An arginine on one of the target's strands, with more arginines on the strands and loops around it, set the character of this positively charged site. The target was a phosphodiester glycosidase domain-containing protein from Actinomycetota, and the binder an 85-residue helical minibinder. All structures and all effects on binding were computed, not measured.

Target: MNPVIAPRAEPAPPPHLRSLRVTLADGAETTVHVAAYELASTRVRVARLSRPEPLAAWCARTGVQEAVVGGFFVRPHGRPLGEVRTHGIARESTPFTAPWGRRRACLHVDRGVVAITPRDELCTTPRGDLLQAGPLLVREGAATVRAGEDPEGFSAGSGQFDSDITVGRYPRAALALTRDQLLAVACDGRARDEAGLTLDELAETLVGLGAERAMNLDGGGSTSLVCGGALRNVPRGEPDRTIPGGRPISTAIAFAPRA

Starting binder: MSEDLKEKVDEILESDPEDIVKFLLGDDEEPEFYKFMKKYLEEKLKKDPNNKKIKKLIKAASKIDEGATPEEVAKEIVKVVKEKK

Here is the predicted structure of the unmutated complex.
Amino acid sequence: MNPVIAPRAEPAPPPHLRSLRVTLADGAETTVHVAAYELASTRVRVARLSRPEPLAAWCARTGVQEAVVGGFFVRPHGRPLGEVRTHGIARESTPFTAPWGRRRACLHVDRGVVAITPRDELCTTPRGDLLQAGPLLVREGAATVRAGEDPEGFSAGSGQFDSDITVGRYPRAALALTRDQLLAVACDGRARDEAGLTLDELAETLVGLGAERAMNLDGGGSTSLVCGGALRNVPRGEPDRTIPGGRPISTAIAFAPRA
Amino acid sequence: MSEDLKEKVDEILESDPEDIVKFLLGDDEEPEFYKFMKKYLEEKLKKDPNNKKIKKLIKAASKIDEGATPEEVAKEIVKVVKEKK
């Protein structure tokens, strides 16, 4: 006789989460998950995970309820790729090859001020938290990536990446600033009914959501958004193959209410 | 650098909700943070010598010098905050 296992009630999705069905120019469709946070009432932190771990597992273990995947990392060790700072301390990372470490976009959080900007617009030794990734997707409310363009050299830097992120539709993650909100974004992909987005399609989607600034984060099988304590996107590293809980990642961006 | 760390310790000291302290600590802090926290809180204790919360936090942070892992120290700090609820 099998024991009766009562289904666990699933909590309703949090009110700050929207899942949008996006139709692309060629008729393909994909789902974009958007978690919105009020800038005035939200703490933002860069997290360098003590060990590579799926975002959802890290959130469950640490009690973090709101997070998105961070920047790139080097396999198999999981060392972050690009600059990472927490509390003013530079963390061990593999630098981007020159000149891209000076150009590629970063999140900077200092004394509650959140910025998304090219690295060379910050001082050499900034205070606070910093996470470098890229490319920059939106500046002054306009997309900064067009089809066929690679202004931050991600295809030229392909020796540091497993694949060329500048080409094709993939699951993607992004961080955006609107007038009064942060948006943490994850796009599904790599399924018959989830096409993913190119970088320029992601940028245009973020402009449509009201982004004034936005940057790309790690993507593909690393794409992960935890909102209300649960993973909201469907991670896939290969076509039609879900990665339960997502791929291990090395950095994250986490959100919490201000005290 | 040290001002960023002072701000973090002040936030931990001033926060009551366990979830906020867990958020501030994460699991990625280095032993050096807890050594800094101890020294900074000892300075604060001189100005408020009967503060039981500061005394308990110093005791928790001091475990880093006694061989505790950063994760173990973080759990002790969360326990101190939880007792104030």

Each round modified the template, meaning the best design so far, and was compared with it.

The first swap was E30→K, at a binder loop glutamate that formed salt bridges with the target's R48 and R91. With lysine there, predicted binding was diminished. No reliable pose emerged, probably because a positive charge now faced two arginines.

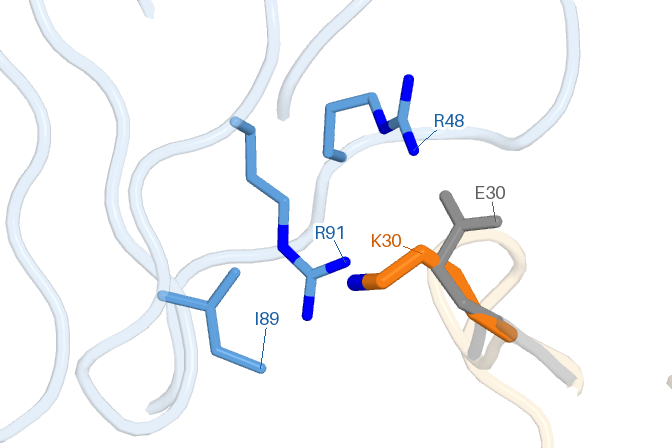
E30→K near target R48 and R91, with the old side chain gray, the new one orange and target residues blue. Here and below, any dashes link polar atoms that lie close in one sampled model; only those that persist from model to model count as bonds in the text.

Next came D27→N in helix 2, where the aspartate hydrogen-bonded to target S50 and W58, paired with R61 and rested against T62. The mutant was expected to bind less avidly than the template, and its placement was uncertain. That particular arrangement may have depended on the charge.

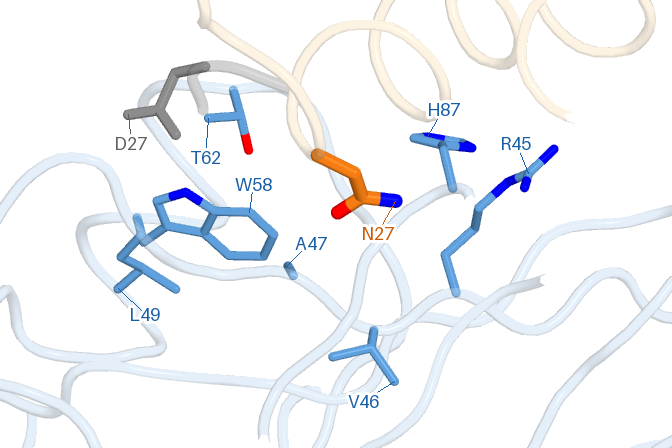
D27→N with target R45, W58 and T62.

E71→K changed a helix 5 residue that only grazed target R61. On applying it, modelled binding went down, with no convincing pose. So faint a contact hardly explained that, though lysine may have been repelled by the arginine.

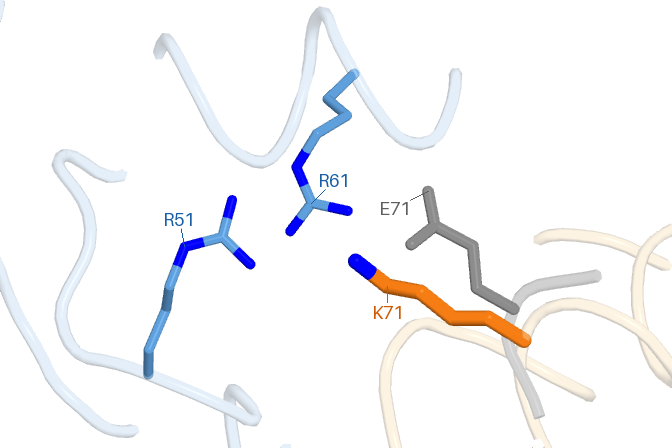
E71→K with target R51 and R61.

D27→T/D28→N removed two neighboring acids: D27, with its links to target S50, W58, R61 and T62, and loop residue D28, which lay against R48 and hydrogen-bonded to its backbone. The complex was predicted to be much tighter, and this became the template. The binder shifted, so that T27 packed and hydrogen-bonded against target R45, N28 hydrogen-bonded to H87, and the binder's E29 picked up S50. The new seating probably suited the site better, but neither swap could be credited alone.

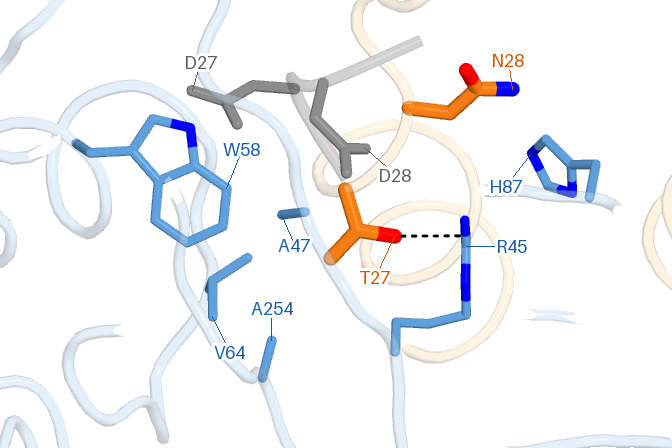
D27→T/D28→N with target R45, W58 and H87.

E11→R reversed the charge of a helix 1 residue that lay against target R43 in a salt bridge. Computed binding fell sharply, and the binder found no dependable position. Exchanging an attractive pair for two adjacent arginines was the likely cause.

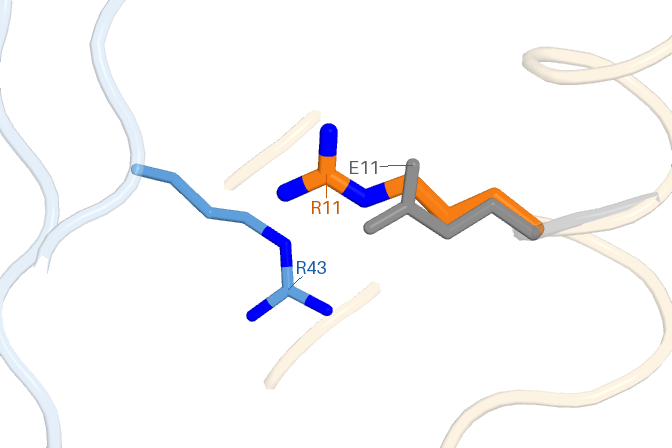
E11→R beside target R43.

E30→I/E32→F put hydrophobic side chains in place of two glutamates, in the loop and helix 3, that both paired with target R91. This mutant was predicted to bind far less avidly, and no pose could be trusted. Neither replacement could balance the arginine's charge, which plausibly accounted for the loss.

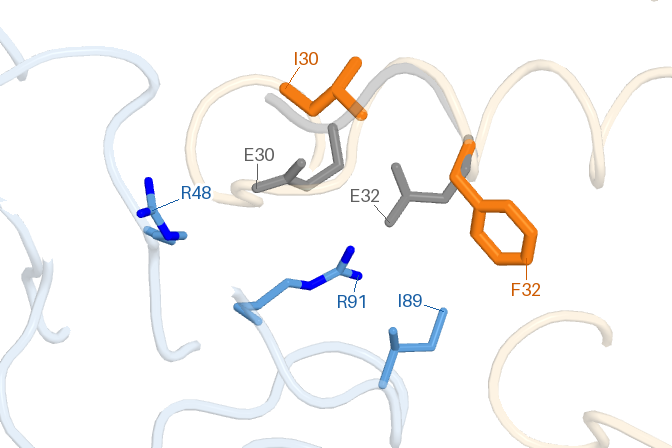
E30→I/E32→F with target R48, I89 and R91.

In M1→A/G26→L, the binder's first residue had packed against target G88 and I89, while the helix 2 glycine had just brushed W58 and T62. Modelled binding dropped steeply, leaving the pose unresolved. Lost methionine packing, crowding by leucine, or both could have been responsible.

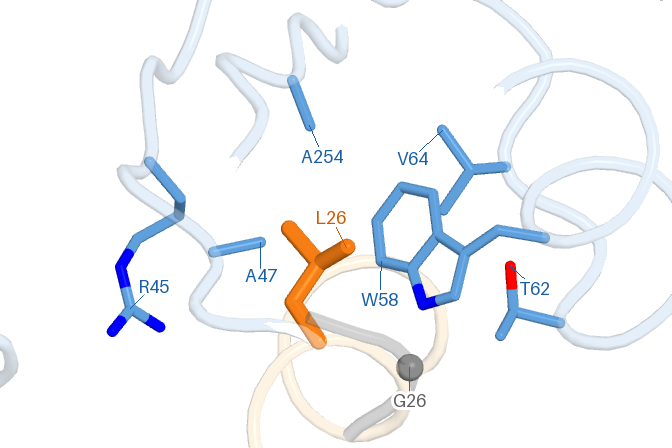
G26→L with target R45, W58 and T62.

I20→A/G26→T changed that same glycine along with a helix 2 isoleucine resting on target R43. The predicted complex was much weaker and had no well-defined arrangement. Both variants with a side chain at 26 had now fared badly, hinting at limited room, although each carried a second swap.

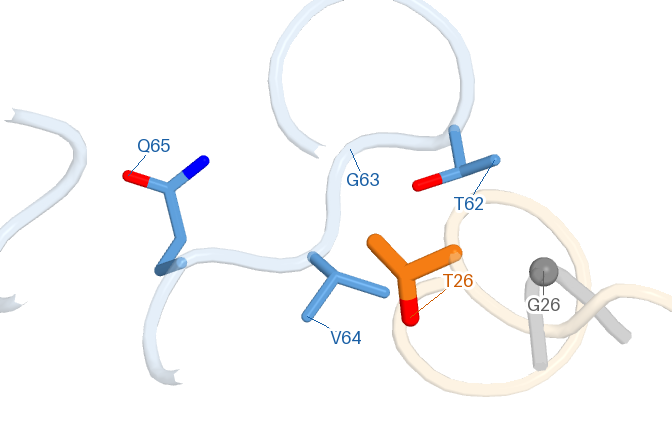
G26→T with target T62, G63 and V64.

F23→Y/T27→P also targeted helix 2. F23 nestled against the target's R43, R45, A254, F255 and A256, and T27 held R45. In the presence of both swaps, computed binding was greatly diminished, without a credible pose. Tyrosine's hydroxyl may have fitted poorly, or proline may have distorted the helix while removing the threonine hydrogen bond.

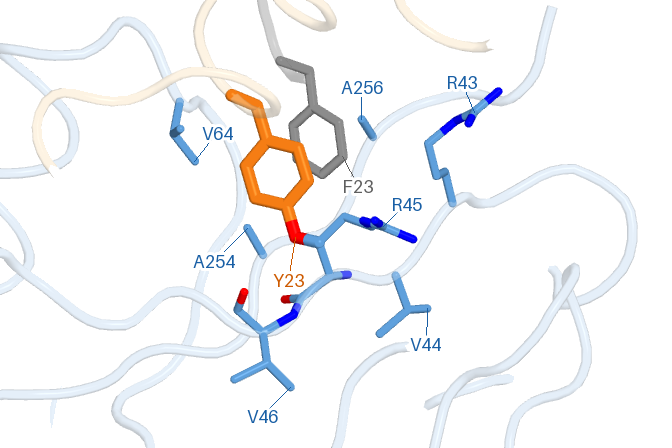
F23→Y with target R43, R45, A254 and A256.

E11→Q/E71→W replaced the salt-bridge partners of target R43 and R61, the latter now a full contact in this template. The mutant was expected to bind far less well and could not be placed with confidence. Losing two charge pairs was a reasonable explanation, consistent with the earlier reversals at both positions.

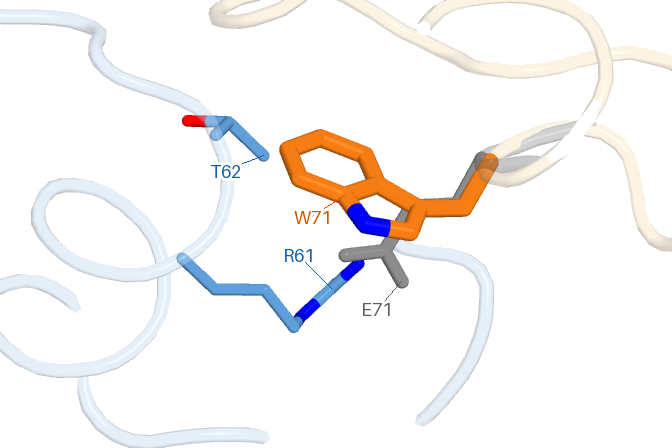
E71→W with target R61 and T62.

P17→N/E32→D combined a loop proline that had no lasting target contact with the helix 3 acid paired to target R91. Predicted binding went up substantially, and both swaps were carried forward. N17 made no consistent contact either, and D32 kept its salt bridge. Elsewhere, binder E30 regained target R48 and N28 packed against H87, while D4 lost its salt bridge to R127. A shorter acid or a more flexible loop may have helped, but the contacts did not clearly explain so large a gain.

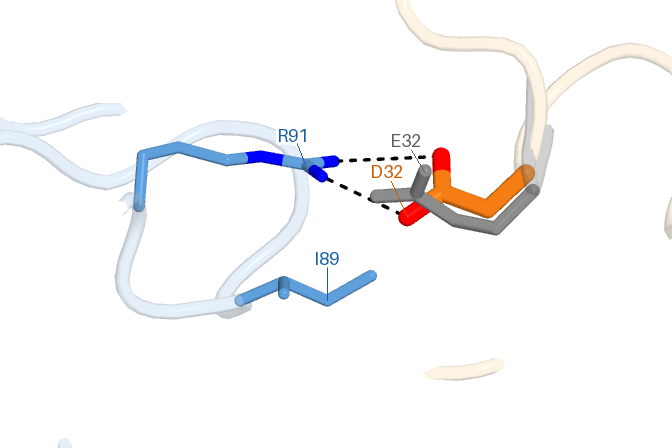
E32→D with target I89 and R91.

K8→L changed a helix 1 lysine lying against target H87. The modelled complex was tighter, and leucine joined the template. L8 still packed on H87, and binder D4 and E7 formed salt bridges with R127, although N28 lost its hold on H87. Leucine probably supplied the nonpolar contact without bringing positive charge to an arginine-rich surface.

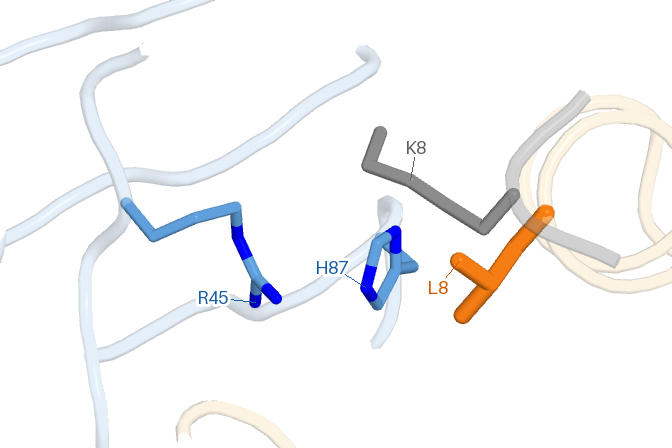
K8→L with target R45 and H87.

N28→L altered a loop residue that by then only skimmed target R45 and H87. Predicted binding appeared essentially unaffected, so the template stayed. Leucine was equally peripheral. Binder D4, I20 and L24 gained packing against target G88, R258 and R45 respectively, while E30 lost R48, and these changes may have offset one another.

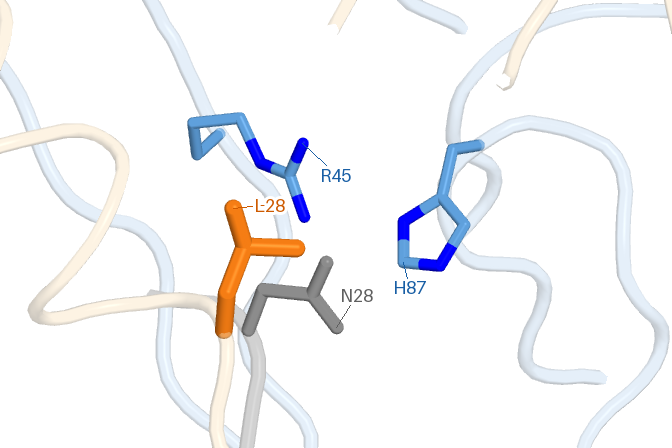
N28→L with target R45 and H87.

E7→Y/T27→D replaced the helix 1 partner of target R127 and restored the original aspartate in place of the threonine on R45. The mutant was expected to bind much less avidly. The pose moved: Y7 lay against target R111, and D27 returned to R61 and T62. Binder F23 gained a backbone hydrogen bond to R45, but E29 lost its bonds to the S50 backbone, W58 and R61. D27 may have displaced E29 from that patch, though losing E7's salt bridge could also have mattered.

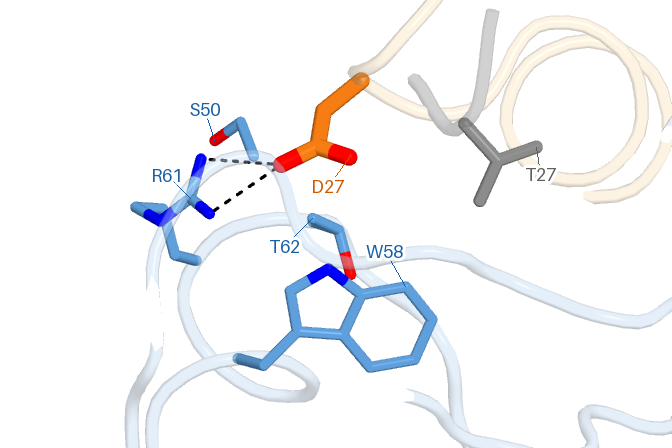
T27→D with target S50, W58, R61 and T62.

I20→D put an acid in helix 2 where isoleucine now packed against target A259. Computed binding stayed about flat, and the template was kept. D20 made only glancing contact with P257, R258 and A259, suggesting that this position contributed little in the current pose.

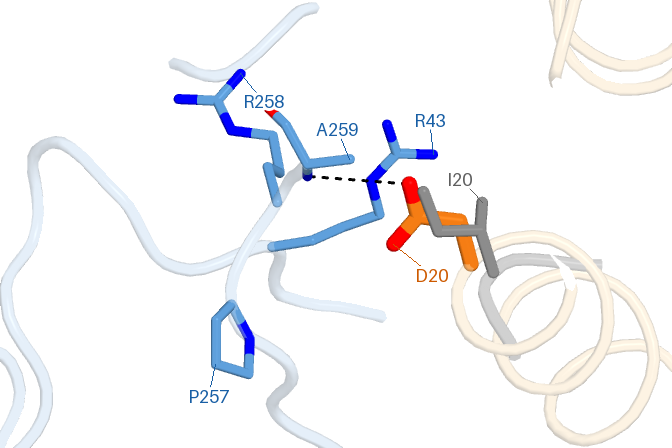
I20→D with target P257, R258 and A259.

The best design overall carried K8→L/P17→N/D27→T/D28→N/E32→D. It had a confidently modelled interface and was predicted to bind far better than the starting binder.

Final binder: MSEDLKELVDEILESDNEDIVKFLLGTNEEPDFYKFMKKYLEEKLKKDPNNKKIKKLIKAASKIDEGATPEEVAKEIVKVVKEKK

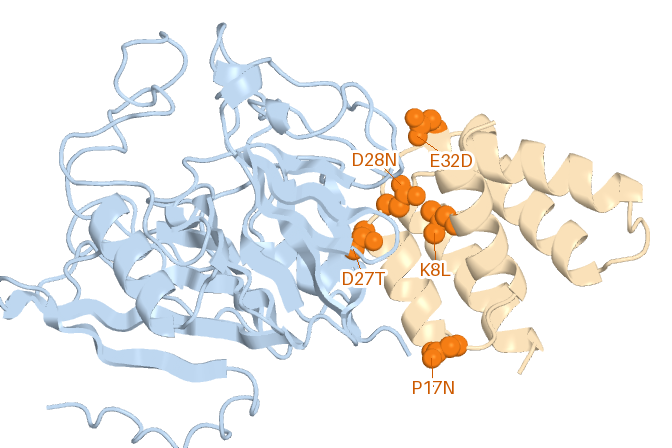
The whole final complex, with the target pale blue, the binder pale orange and side chains that differ from the start as orange spheres.

For this target, the predictions favored acids placed to meet particular arginines: binder D4 and E7 at R127, E11 at R43, E30 at R48 and R91, D32 at R91, and E29 and E71 at R61, with E29 also hydrogen-bonding to S50 and W58. Among those charges they favored uncharged packing, with binder F23 against R43, R45 and A254 to A256, L5 and L8 against H87, and a small polar threonine at 27 against R45. F23 and T27 were never tested through single swaps, so their individual importance remained an inference.

Binder positions 20 and 28 each tolerated a very different side chain. The predictions disfavored positive charge at 11, 30 and 71 and, on evidence from paired swaps only, hydrophobic replacements for the interface acids, added bulk at 26, and proline or aspartate at 27.